Variants of a minibinder against holo-ACP synthase

A lysine reaching in from a helix stands out at this site on holo-ACP synthase from Actinomycetes, where most of the surface is strand and loop. An 81-residue minibinder lays two helices across that surface. All structures and effects on binding described here are computed predictions, not measurements.

Target sequence: MAQTAPEPRIGVDLVAVARIERIVHDGGGLLGAVFSPEELAGGTGAEYLAGRFAGKEAVAKVLGTGFSRGVGPLEIEVLRGRLGSPRVRLTGAAAASAEAQGLGPIDLSISHTGGIAVCVAVAAAPAVASEE

Starting binder: NDDAGLSPEEKERHKVFRKAIRKAFRAAMKDGRRLTEEILAEYAADGASKEELEELRKDIIKELRKLLKKIFKMLFKFYTQ

Each variant is built from the parent sequence, meaning the best design so far, and is compared with it.

E63K reverses the charge of a helix 2 glutamate that hydrogen-bonds to target S111 and T113 and lies against I116 and V118. Relative to the parent sequence, it gives an equivalent predicted binder and is not kept. The binder adopts a different pose, with K63 only grazing T113, so the tie may reflect another way of docking.

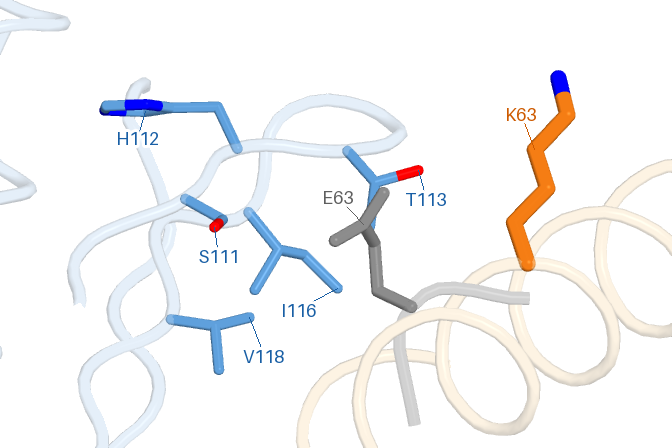
E63K beside target S111, T113, I116 and V118, with the old side chain gray, the new one orange and target residues blue. Here and below, any dashes link polar atoms that lie close in one sampled model; the discussion ignores those that don't recur across predictions.

I39N puts a polar amide in place of a helix 1 isoleucine that rests on target L14, A16 and I116. Set against the parent sequence, this variant is predicted to bind more weakly and is dropped. The pose shifts, and N39 only brushes A16, G114, G115 and I116. An amide probably covers this nonpolar patch poorly.

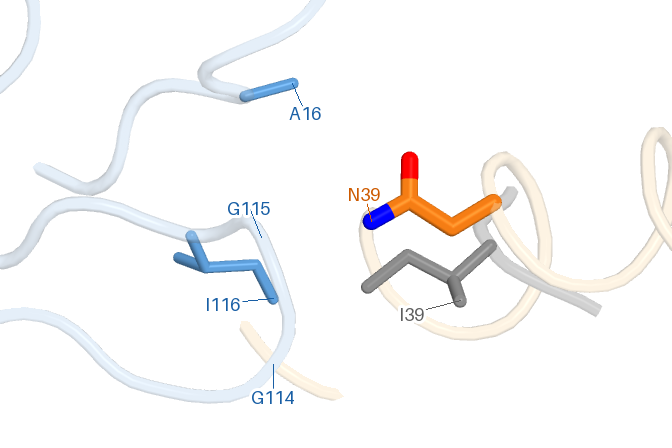
I39N near target A16, G114, G115 and I116, with the old binder laid onto the new pose.

D46E lengthens a helix 1 side chain that forms a salt bridge with target R22. The short version: no change is predicted, and D46 stays. Glutamate makes the same bridge, which suggests that either acid can reach.

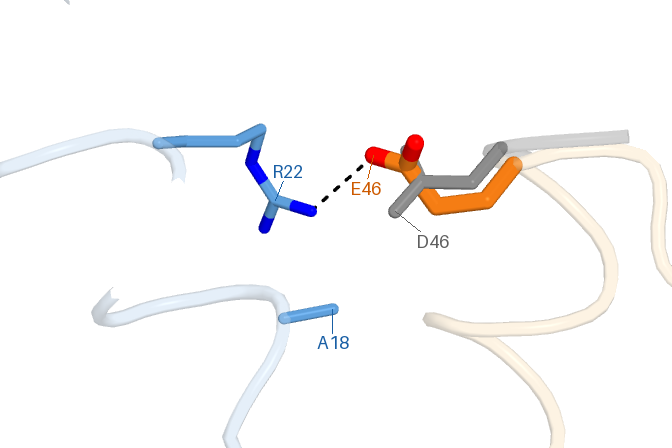
D46E beside target A18 and R22.

D31G+E42K changes two acids on helix 1: D31 pairs with target K61, while E42 lightly touches A16, R19 and R22. Toward the target, this variant is modelled as the weaker binder and is set aside. Neither new residue holds a steady contact, the pose shifts, and binder A24 leaves target I10. Glycine may loosen the helix, or the arginines may repel lysine, but the two effects cannot be separated.

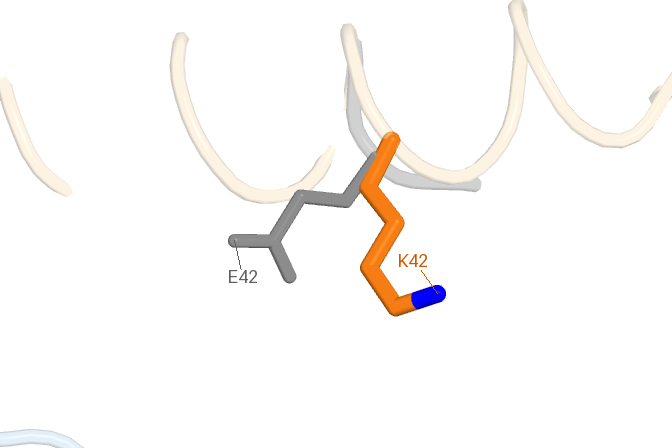
E42K with the old binder laid onto the new pose and no target residue close enough to draw.

L35F enlarges a helix 1 leucine seated on target D13 and L14. In this variant, the binder's predicted hold is weaker, so leucine stays. F35 keeps L14 but loses D13, while binder E42 gains a salt bridge with target R19. The rigid ring may fit this stretch of strand less well than a branched chain.

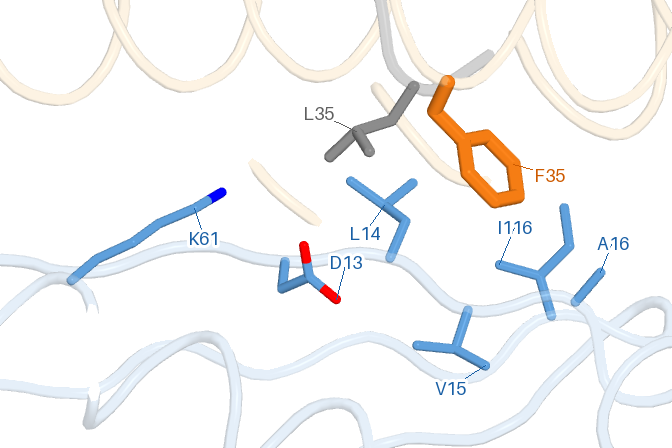
L35F among target D13, L14, V15, A16, K61 and I116.

E42P replaces the glutamate that skims target A16, R19 and R22. Affinity is estimated to be lower than that of the parent sequence, and the edit is dropped. P42 has no steady target contact and the binder docks differently, plausibly because proline breaks the backbone hydrogen bonding of helix 1.

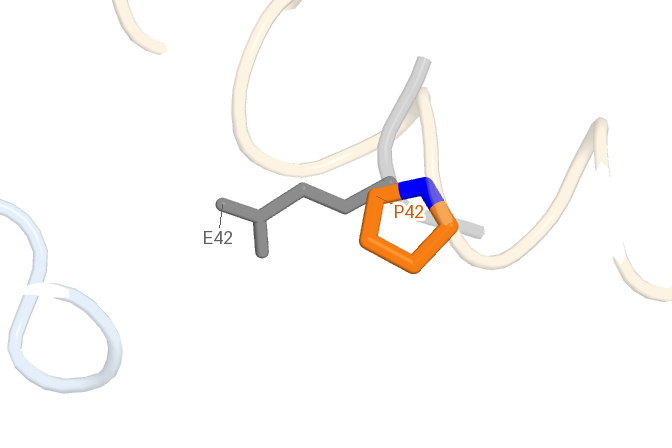
E42P with the old binder superimposed on the new pose and no target residue near enough to show.

F78M trades a helix 2 ring lying against target P8 and A124 for a flexible side chain. The edit makes a far better predicted binder, which becomes the parent sequence. M78 itself has no steady target contact. Elsewhere, binder A28 meets target I10, L64 meets V12 and L67 meets S111, while some contacts go, including the salt bridge from binder K23 to target E7. Removing the ring may let the helices settle better on the strands.

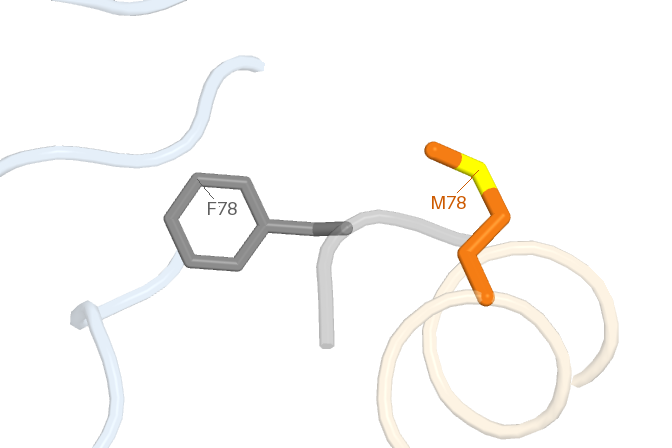
F78M with the old binder laid onto the new pose and no target residue within drawing range.

R13K alters a helix 1 arginine that grazes target A2, Q3 and A5. Set against the parent sequence, the variant is an equivalent binder in the prediction and is not kept. K13 brushes only Q3, and a peripheral swap that preserves charge probably has little to disturb.

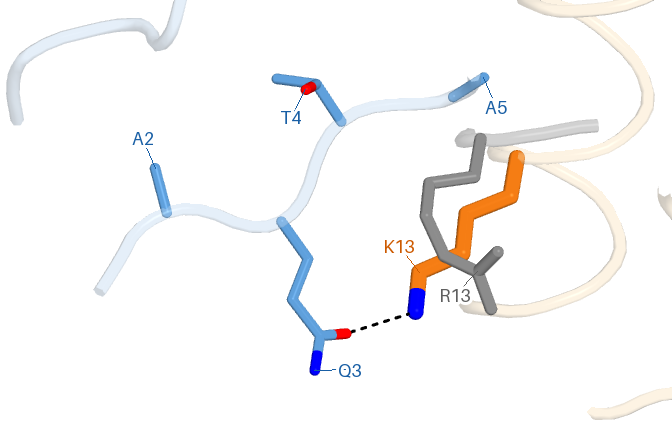
R13K near target A2, Q3, T4 and A5.

L64F enlarges a helix 2 leucine touching target V12 and V118. In short, binding is expected to stay the same, and L64 remains. The ring keeps those partners and adds L14 and V120. Leucine may already cover this patch adequately.

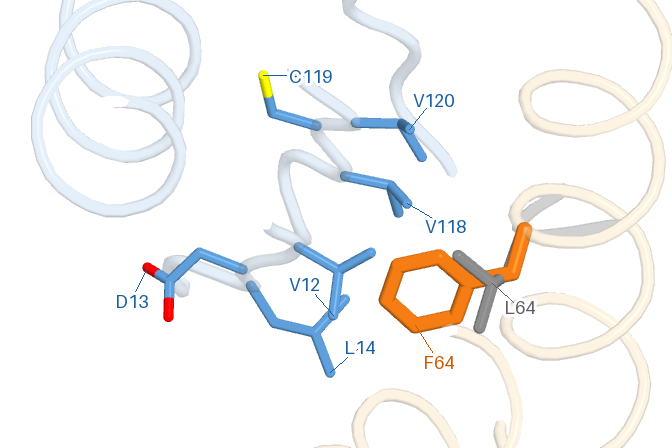
L64F against target V12, L14, V118 and V120.

D59Q neutralizes a helix 2 aspartate resting on target T113. The variant is computed to be neither stronger nor weaker than the parent sequence, which stands. Q59 only skims T113 and G114, suggesting that the aspartate's contact contributes little.

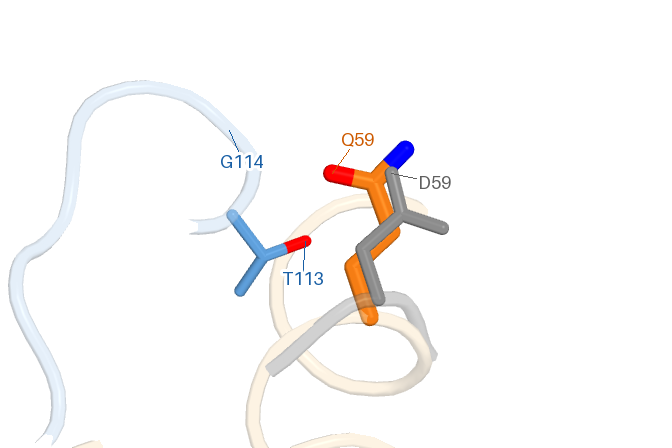
D59Q beside target T113 and G114.

F17L+D59G replaces a helix 1 ring that touches target A5 and P6, and removes the aspartate side chain at target T113. The binder's predicted hold is stronger, and both edits enter the parent sequence. L17 keeps P6, and G59 scarcely reaches T113. Binder A20, L75 and M78 gain contacts with target P6, I10 and A124, respectively. Less bulk may allow closer seating, though neither edit is tested alone.

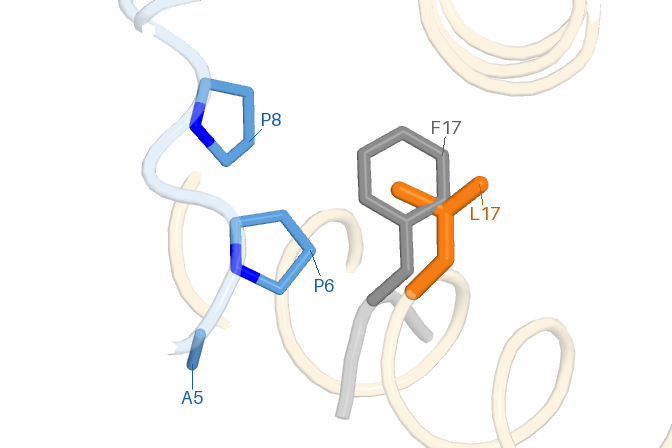
F17L beside target A5, P6 and P8.

V16M+Y79F changes a helix 1 valine that grazes target P6, and a helix 2 tyrosine that lies against P6, P8 and A124 and hydrogen-bonds to the backbone of A125. Estimated affinity is lower than that of the parent sequence, so neither edit is kept. F79 retains the packing without the hydrogen bond, M16 has no steady contact, and binder L17 and A20 leave P6. The missing hydroxyl is a plausible cause, but the methionine could also be responsible.

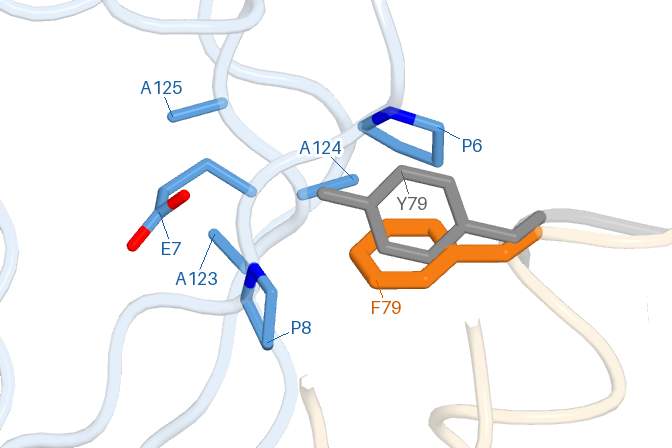
Y79F among target P6, P8, A124 and A125.

G59T+E63T places threonines on helix 2, where G59 skims target T113 and E63 touches T113 and hydrogen-bonds to S111. Together they make an equivalent predicted binder and are not carried forward. T59 remains marginal, while T63 rests on T113 and V118 without the hydrogen bond. Its packing may offset that loss.

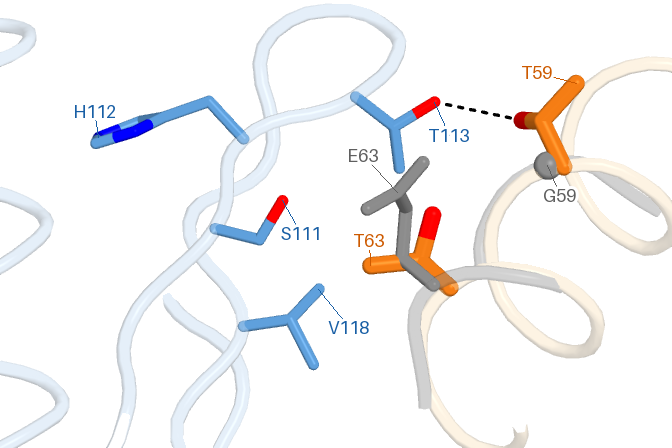
G59T+E63T near target S111, H112, T113 and V118.

I71A trims a helix 2 isoleucine that sits on target V120 and V122. Set against the parent sequence, this variant is a stronger predicted binder and takes its place. A71 hardly reaches those valines, but binder A20 and I21 gain target P8, and M74 gains V122. The isoleucine may have held its neighbours away from the surface.

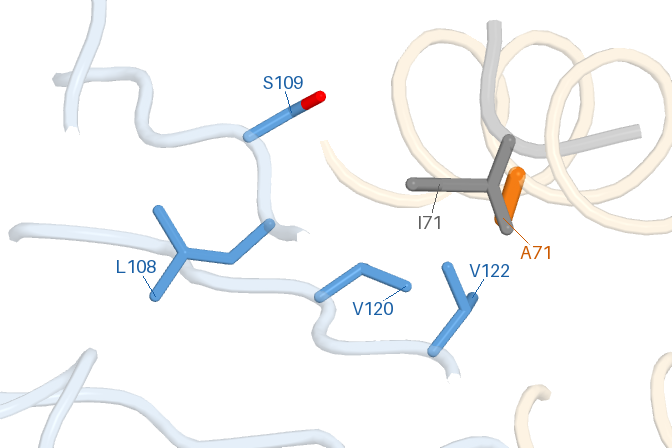
I71A facing target L108, S109, V120 and V122.

D31H replaces the aspartate that forms a salt bridge with target K61. The short version: likely no change in predicted binding, so D31 stays. Histidine lies against K61, and binder L35 regains target D13. The bridge appears replaceable when another side chain maintains contact.

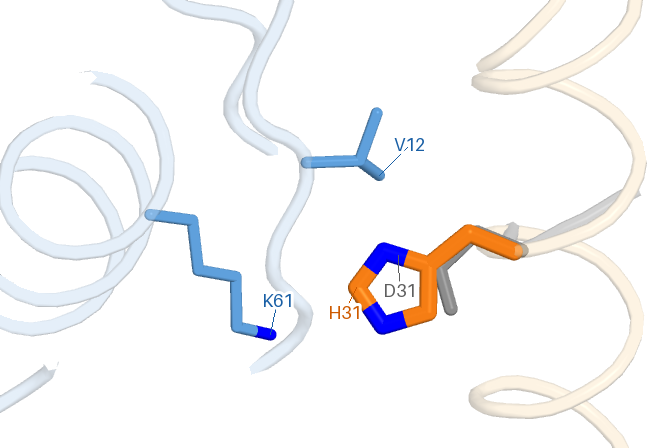
D31H beside target V12 and K61.

I39F puts a ring where isoleucine now touches target L14 and I116. Toward the target, the variant is modelled as neither stronger nor weaker, and it is not kept. F39 adds V15 and A16, while binder Y43 loses I116. Taken with I39N, this suggests that nonpolar character matters more here than size.

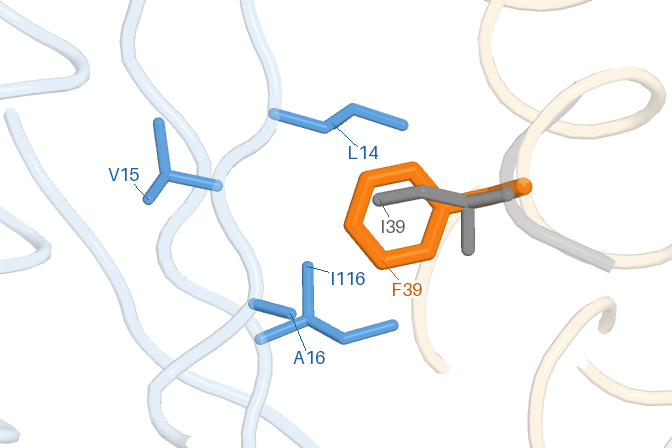
I39F against target L14, V15, A16 and I116.

The best design overall is F17L+D59G+I71A+F78M. It is predicted to bind far better than the start, and its interface is modelled with confidence.

Final binder: NDDAGLSPEEKERHKVLRKAIRKAFRAAMKDGRRLTEEILAEYAADGASKEELEELRKGIIKELRKLLKKAFKMLFKMYTQ

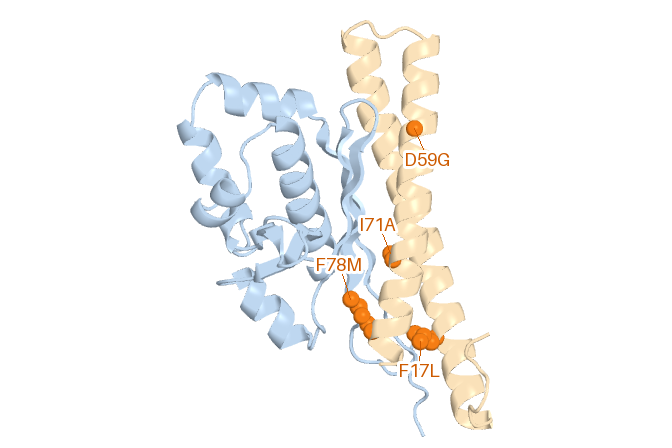
The whole final complex, with the target pale blue, the binder pale orange and the side chains that differ from the start as orange spheres.

The predictions favor a nonpolar face laid across the target's strands, over I10, V12, L14, I116, V118, V120 and V122. Binder L35, I39, I60, L64, L67, M74 and L75 carry much of that face, although only positions 35, 39 and 64 are probed here. Leucine is preferred to phenylalanine at 35, while 39 and 64 accept either an aliphatic chain or a ring. Less bulk is favored toward the end of helix 2, with alanine at 71 and methionine at 78. Leucine at 17 and glycine at 59 are supported only as a pair.

Among the polar contacts, binder Y79 is worth keeping for its hydrogen bond to the target backbone, though that evidence comes from a paired edit. Position 31 can meet target K61 with aspartate or histidine, and position 63 tolerates change. The predictions argue against asparagine at 39, proline at 42, and the combinations D31G+E42K and V16M+Y79F. They also give no reward for enlarging a side chain merely so that it touches more of the target.